The target is a transcriptional regulator of the BadM/Rrf2 family from Desulfocurvibacter africanus, a family of DNA-binding proteins; the chain modeled here may be only one domain of it. Every structure and every binding outcome in these notes is computed, judged from a model's view of the interface, and none is measured.

Target sequence: MRLSTRSRYGARMVLDMALYGNAGLVRLSDLAVRLDVSVKYLEKLVRELQKAGYVYSKRGPTGGHGLARDVAEISVGEVVRLLEGDHALTMCAQEDQICRHVDDCIMRKVWTDASEAMFAALDAVTFADLVREAKDKQFSCDFSIKKL

The binder is a helical miniprotein of 90 residues, and its starting sequence serves as the first template.

Starting design: QEEYEYRREIEIFFEEVFIQMFELGSPESKRKADEMLDELIEFEAKEISLKEFVRYLKENLPDAYEILLRKLEEEPNSPAAKIILKAINQ

Predicted starting complex, target first:
């Protein structure tokens, strides 16, 4: 059971915008440095997030990207579902979804239930929760805080 | 038909190849990763077929193609991997 690279980076992008968005819009060049990934890849992910209504973008010298929704209303689970696509609910199966034998159908339910349990846990976490946790750790451990 | 159904998973599979190329860390590997990404965007836009994209990797970006082959061996039960293997073998 494994989240894709796009889901991991997508969730980190949303968190970064939630953490840094109070000071203005987030520039992808700055985000690329913080995440250690190409700007071109982040542009690709931002387009997905923008198309789904999570991010808005502004061009120009004061431009960048910000969250279009309240961080308290964005769950980690919904962002992961967006980025994983149509088969998010069957991620744990990793097999053909067509049952060929009775035991295939039985095991498919087990994997489907595991996927649903994973998303129930992710749905319980909002980006507001993550922002609050990041601020708590910033006050608790100065050596862990770099650019917050 | 199966390609259409698992299109997103196929795209994600190739993104993992891109990331592994980028994470090799050299300026050359990062440049080659970005070249792969340009072509992947064309595939995602349906401007080129899966077969054309895989052929492009084999002919023009052999380092990326080797990573692709290794990932296919590591994920034999993935529907995306099975579909990509069919395209390679055509």
């Amino acid at each position: 059971m494994r989240l894709s690279t796009r889901s991991r980076y997508g969730a980190r992008m949303v968190l970064d915008m939630a953490l840094y968005g109070n000071a203005g819009l987030v520039r992808l060049s700055d985000l690329a440095v913080r995440l250690d990934v190409s700007v071109k890849y982040l542009e690709k992910l931002v387009r997905e997030l923008q198309k789904a209504g999570y991010v808005y973008s502004k061009r120009g010298p004061t431009g960048g990207h910000g969250l279009a929704r309240d961080v308290a209303e964005i769950s980690v689970g919904e962002v992961v579902r967006l980025l994983e696509g149509d088969h998010a609910l069957t991620m744990c199966a990793q097999e053909d979804q067509i049952c060929r034998h009775v035991d295939d159908c039985i095991m498919r339910k087990v994997w489907t239930d595991a996927s649903e349990a994973m998303f129930a846990a992710l749905d319980a976490v909002t980006f507001a929760d993550l922002v609050r946790e990041a601020k708590d750790k910033q006050f608790s451990c100065d050596f862990s805080i770099k650019k917050l | 038909q199966e390609e259409y159904e698992y299109r997103r998973e196929i795209e994600i599979f190739f993104e993992e190849v891109f990331i592994q190329m980028f994470e090799l860390g050299s300026p050359e590997s990062k440049r080659k990763a970005d070249e792969m990404l340009d072509e992947l965007i064309e595939f995602e836009a349906k401007e080129i077929s899966l077969k054309e994209f895989v052929r492009y990797l084999k002919e023009n970006l052999p380092d990326a193609y080797e990573i692709l082959l290794r990932k296919l061996e590591e994920e034999p039960n993935s529907p995306a991997a099975k579909i990509i293997l069919k395209a390679i073998n055509q």

In the modeled complex, the binder lays its first helix along the target and supports it with the second. At one end of helix 1, binder Y6 and E9 meet target H87. Next comes R8, which forms a salt bridge with target E48 and an H-bond to the backbone of L82, although the like charge of target R6 is close by. I12 rests against target R6 and E84. E15 forms salt bridges with target R6 and K44 and an H-bond to Y41, while E16 H-bonds to T5. F18 and I19 cover target Y41, with I19 also touching T5 and Y9, and F22 sits against V37 and S38 in a target loop. From helix 2, D34 and L37 lie against target K40, D38 forms a salt bridge with it, and E44 does the same with target K44. The site therefore mixes basic side chains with greasy and aromatic patches.

Trial 1 is F22L, a mutation near the end of helix 1, and predicted binding worsens. In the template, F22 lies against target V37 and S38. The model settles on no reliable placement for L22, so its new contacts can't be read. Leucine is still greasy but smaller and not aromatic, so it probably covers this loop less well. The template stays as it is.

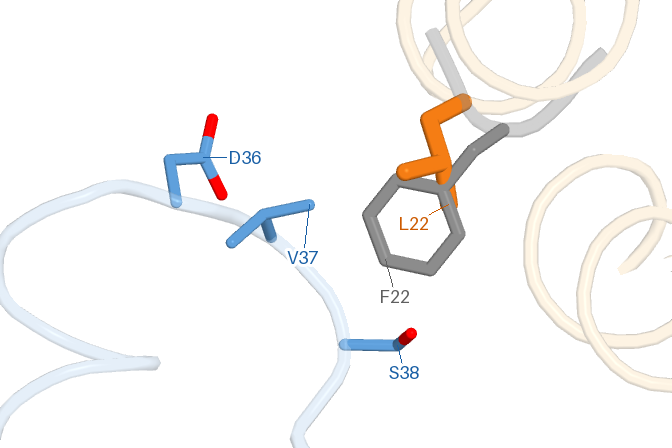
Close-up of F22L, with the old side chain in gray, the new one in orange and target residues D36, V37 and S38 in blue. Here and below, any dashes link polar atoms that lie close in one sampled model; the text counts only contacts that most of the models share.

Trial 2 combines Y6T on helix 1 with D34L on helix 2. Regarding the target, this variant is predicted to be a far worse binder than the template. Y6 leaves its place against target H87 and D34 its place beside target K40, and neither replacement is placed with confidence. Losing an aromatic ring and losing an acid next to a lysine could each hurt, and the pair doesn't show which matters more. Neither mutation is kept.

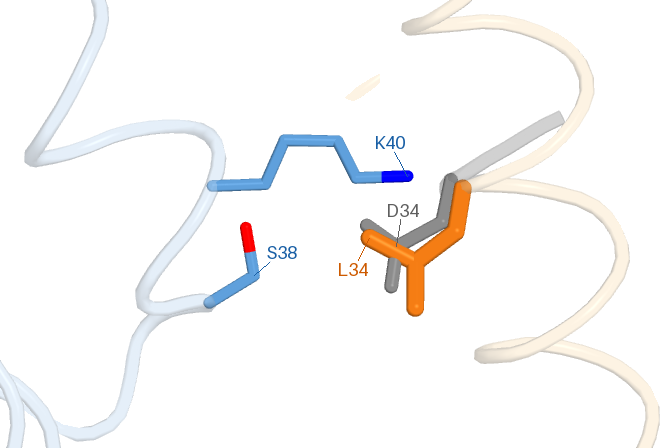
Close-up of D34L, laid onto the earlier design's pose, with target residues S38 and K40.

Trial 3 is E16L, in the middle of helix 1. The modeled complex suggests that this mutation, versus the template, loosens binding to the target. E16 H-bonds to both the side chain and the backbone of target T5. The leucine has no dependable modeled position, but its side chain can't form H-bonds, which likely accounts for at least part of the loss. The template keeps E16.

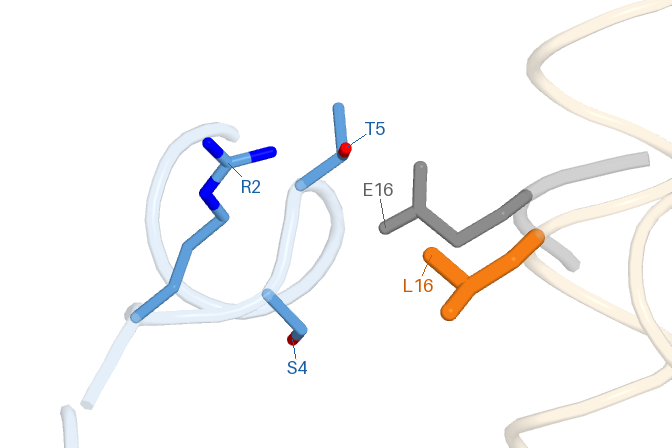
Close-up of E16L, with target residues R2, S4 and T5.

Trial 4 pairs I12M with E15Q, both on the target-facing side of helix 1. With them, the binder is expected to bind the target less tightly. I12 rests against target R6 and E84; E15 has salt bridges with target R6 and K44 and an H-bond to Y41. Neither new side chain is confidently placed. Glutamine is close to glutamate in size but has no charge, so weaker attraction to the two basic residues is a plausible cause, though I12M may contribute. The template is unchanged.

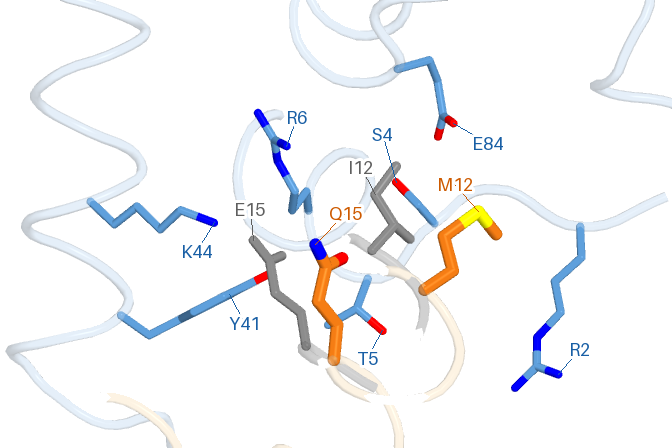
Close-up of I12M and E15Q, with target residues R2, S4, T5, R6, Y41, K44 and E84.

Trial 5 returns to position 22 with F22Q, and incorporating it is predicted to reduce affinity. The phenylalanine's contacts with target V37 and S38 give way to a side chain the model can't place reliably. Glutamine is polar and lacks a ring, so it is probably a poor cover for V37. F22 remains in the template.

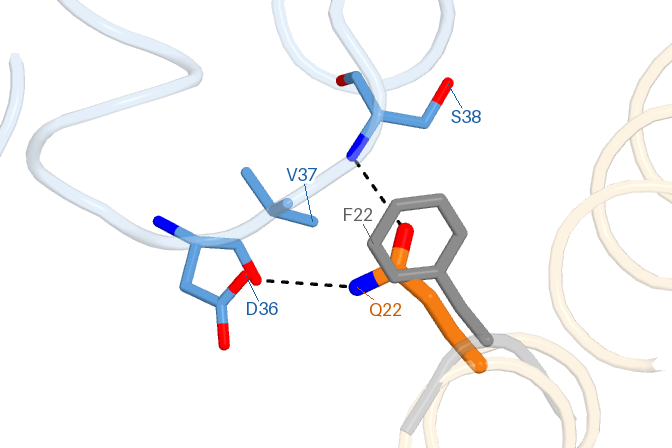
Close-up of F22Q, with target residues D36, V37 and S38.

Trial 6 is D34L alone, the helix 2 mutation already seen in trial 2. Predicted binding worsens by a large margin. In the template, D34 lies against target K40; L34 has no trustworthy placement. The likely reason is charge: an acid suits a lysine neighbor, and leucine offers it nothing comparable. This mutation is enough for a large loss by itself, so trial 2 says little about Y6T. The template stays.

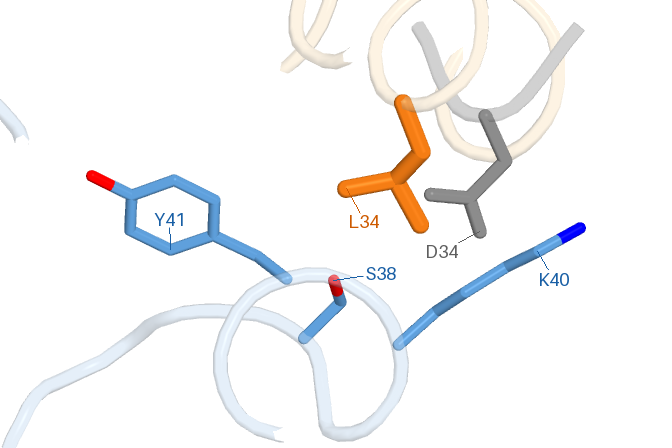
Close-up of D34L, with target residues S38, K40 and Y41.

Trial 7 is S26T, in the loop that follows helix 1. Regarding the target, the variant is predicted to be a better binder than the template. Neither S26 nor T26 has a steady contact with the target. The one recorded gain is elsewhere, where binder R8 now touches target G85, and that is too little to explain the result. S26T is carried forward into a new template.

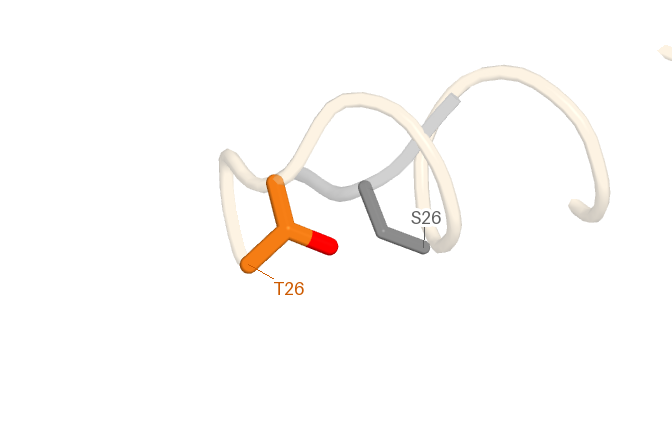
Close-up of S26T, where no target residue is close enough to be drawn.

Trial 8 is P79K, at the start of helix 5. The modeled complex suggests that it doesn't noticeably change binding to the target, versus the template. P79 touches target Q94, whereas K79 moves to target E95, an oppositely charged neighbor. Meanwhile binder K71 comes near target R2, a like charge. The two effects may roughly cancel. With no clear gain, P79 stays in the template.

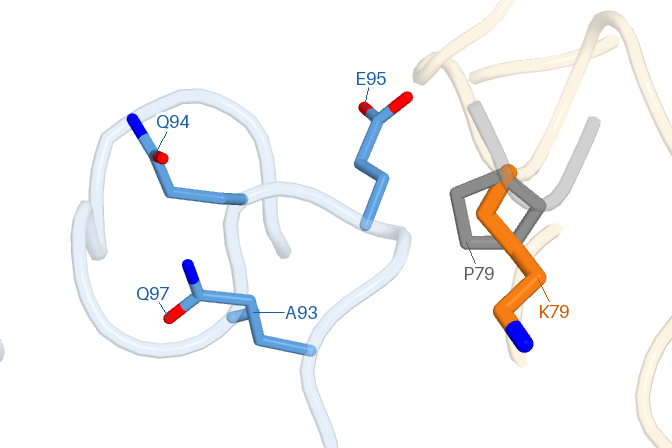
Close-up of P79K, with target residues A93, Q94, E95 and Q97.

Trial 9 is E44K on helix 2. Following this mutation, the binder is expected to bind the target far less tightly. Binder E44 forms a salt bridge with target K44, which happens to share its number. The new lysine isn't confidently placed, but the swap turns a pair of opposite charges into two positive ones, so repulsion is the probable cause. The template keeps its glutamate.

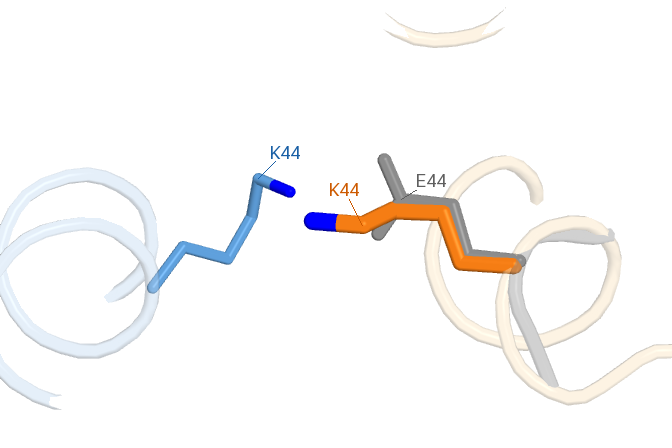
Close-up of E44K, laid onto the earlier design's pose, with target residue K44.

Trial 10 puts an acid at position 22, F22E, and incorporating it is predicted to reduce affinity. Once more the contacts of F22 with target V37 and S38 are at stake, and the model gives no firm position for the replacement. A charged side chain without a ring is likely a poor partner for V37. The template still carries F22.

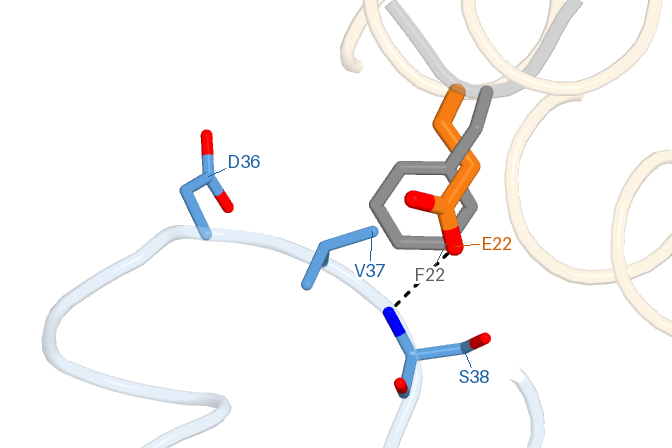
Close-up of F22E, with target residues D36, V37 and S38.

Trial 11 is I12A, at the center of helix 1, and predicted binding worsens. In the current template I12 rests against target R6; A12 hardly reaches it. Two contacts farther away also disappear, R8 with target G85 and P79 with target Q94. Alanine's small side chain probably leaves part of the surface uncovered. I12 is retained.

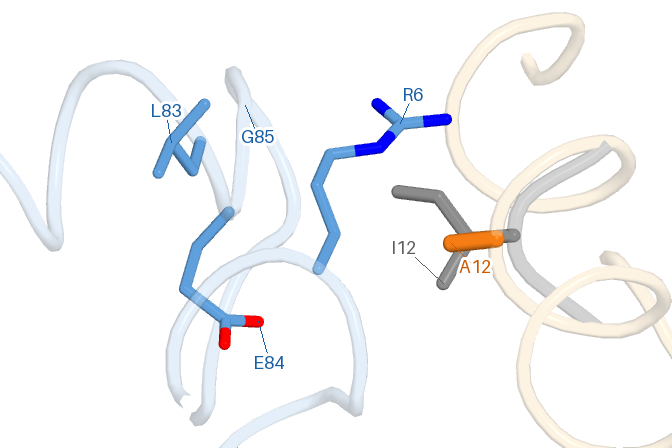
Close-up of I12A, with target residues R6, L83, E84 and G85.

Trial 12 is F22W. Regarding the target, this variant is predicted to be a far better binder than the template. W22 keeps the contacts with target V37 and S38 and adds an H-bond to the backbone of D36. Nearby, binder F18 now touches S38 as well, while R8 loses its contact with G85. Tryptophan is larger than phenylalanine, still aromatic, and able to H-bond, which together plausibly explain the gain. F22W joins S26T in the template.

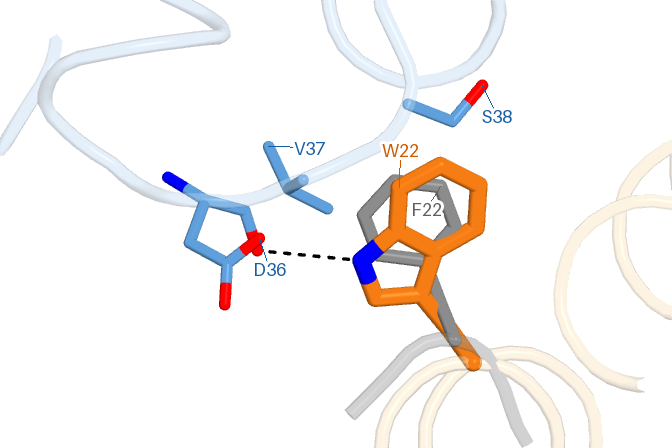
Close-up of F22W, with target residues D36, V37 and S38.

Trial 13 combines E15L on helix 1 with N77F in a loop. The modeled complex suggests that the pair, versus the template, greatly loosens binding to the target. E15 has its salt bridges with target R6 and K44 and its H-bond to Y41, whereas N77 only grazes Q94 and E95. Neither new side chain is reliably placed. Leucine can't replace the lost charge, a likely source of trouble, but N77F isn't tested separately. The template remains.

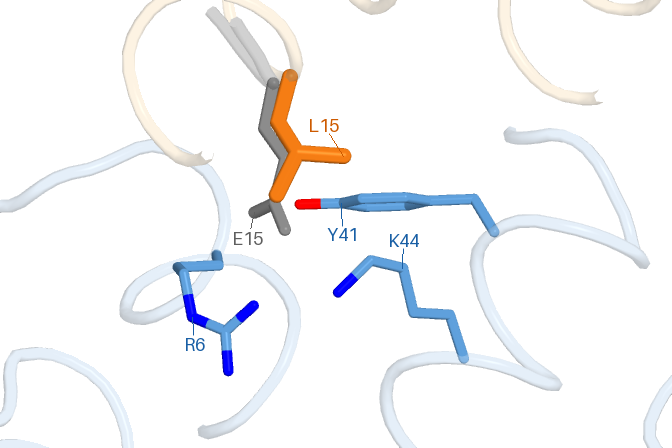
Close-up of E15L, with target residues R6, Y41 and K44.

Trial 14 pairs A64I on helix 4 with S78T in the loop before helix 5. With both in place, the binder is expected to bind the target more tightly. None of the side chains, old or new, makes a steady contact with the target, so the interface doesn't explain the gain. Nor can it be divided between the two mutations. Both enter the template together.

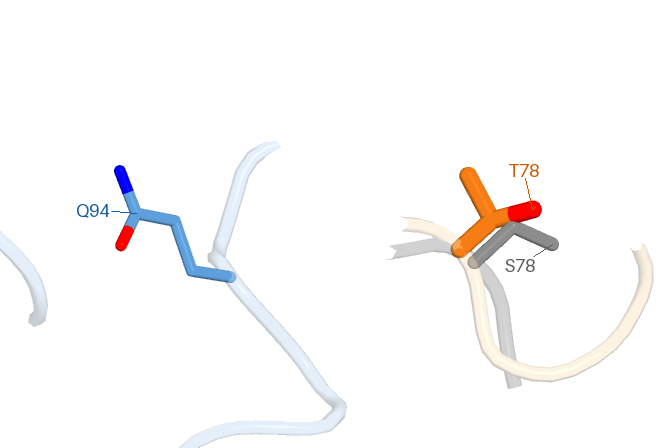
Close-up of S78T, with target residue Q94.

Trial 15 is R8K, near the start of helix 1, and incorporating it is not predicted to alter affinity appreciably. R8 has a salt bridge with target E48 and H-bonds to the backbone of L82 and L83. K8 loses the salt bridge but keeps the H-bond to L82 and lies against E84 and G85. The positive charge is preserved, and the new contacts may compensate for the old. The template keeps R8.

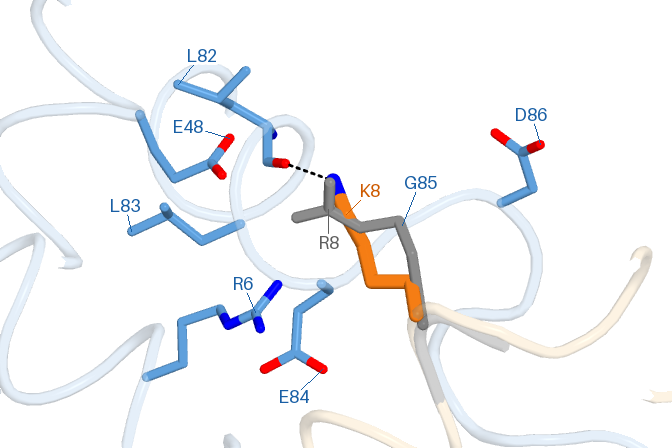
Close-up of R8K, with target residues R6, E48, L82, L83, E84, G85 and D86.

Trial 16 combines E15H and E23Q, both on helix 1, and predicted binding worsens. H15 still touches target R6 and Y41 and still H-bonds to Y41, but the salt bridges with R6 and K44 are gone. The one between binder E11 and target R6 goes too. Position 23 only grazes Y9 before and after. Lost negative charge beside basic residues is the likely reason, although the mutations aren't separated. Neither is adopted.

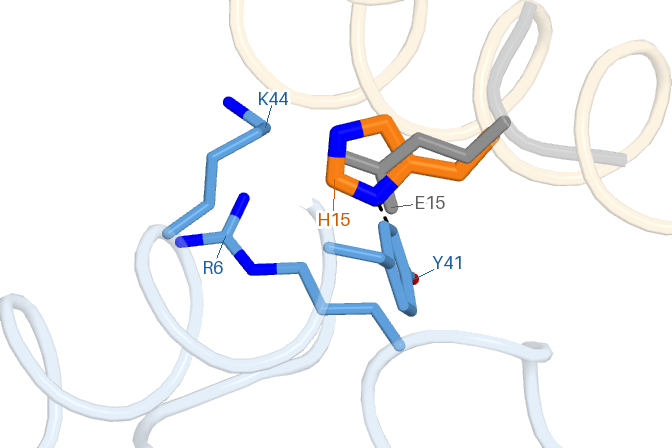
Close-up of E15H, with target residues R6, Y41 and K44.

Trial 17 joins R8K to I19M on helix 1. Regarding the target, the variant is predicted to be about as good a binder as the template. K8 now shows only the like charge of target R6 nearby, without the partners R8 had. M19 keeps T5 and Y9 and adds V37 and Y41. Those added contacts may offset the losses at position 8. The template is unchanged.

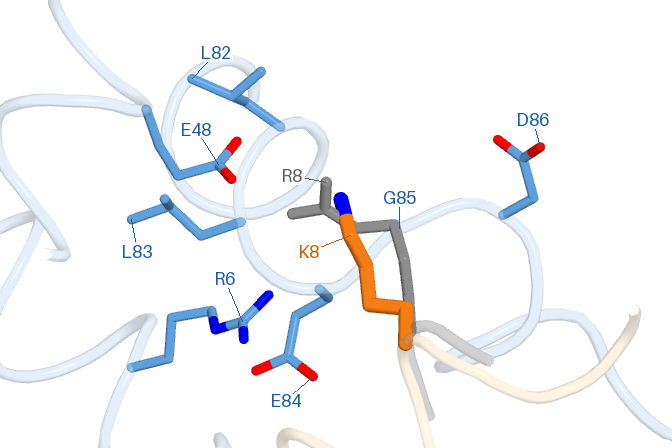
Close-up of R8K, with target residues R6, E48, L82, L83, E84, G85 and D86.

The best design is therefore the starting sequence with S26T, F22W, A64I and S78T, and it is predicted to bind far better than the start.

Final design: QEEYEYRREIEIFFEEVFIQMWELGTPESKRKADEMLDELIEFEAKEISLKEFVRYLKENLPDIYEILLRKLEEEPNTPAAKIILKAINQ

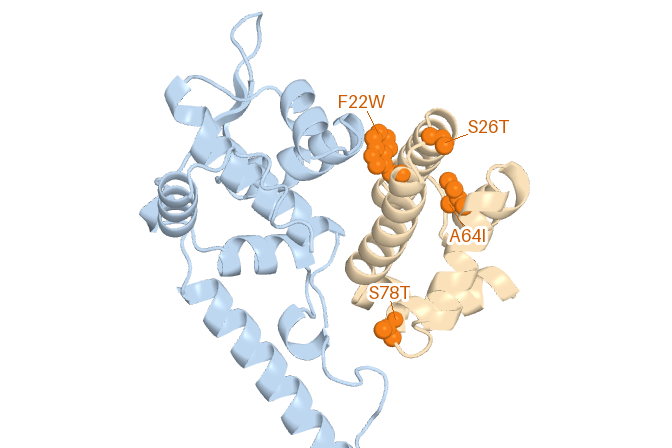
The whole final complex, with the target in pale blue, the binder in pale orange and the side chains that differ from the start as orange spheres.

What the predictions favor on this target is a binder whose first helix carries most of the interface and whose second helix supplies acids. Position 22 wants a large aromatic side chain against target V37 and S38: tryptophan is best, phenylalanine is next, and leucine, glutamine and glutamate all fall short. Acids belong beside the target's basic residues. D34 near K40 and E44 near K44 are each costly to replace, by leucine and lysine respectively. E15, facing R6 and K44, fares worse as glutamine, leucine or histidine, though always with a second mutation present. E16 should stay able to H-bond to T5, and position 12 needs more bulk than alanine; methionine there is tested only alongside E15Q. Position 8 tolerates lysine in place of arginine. The gains from S26T and from the A64I and S78T pair come without target contacts to explain them, so they offer no rule about side chains. The things to avoid are a positive charge facing target K44, a greasy residue in place of an acid beside a lysine, and a small or polar side chain where the V37 loop needs an aromatic one.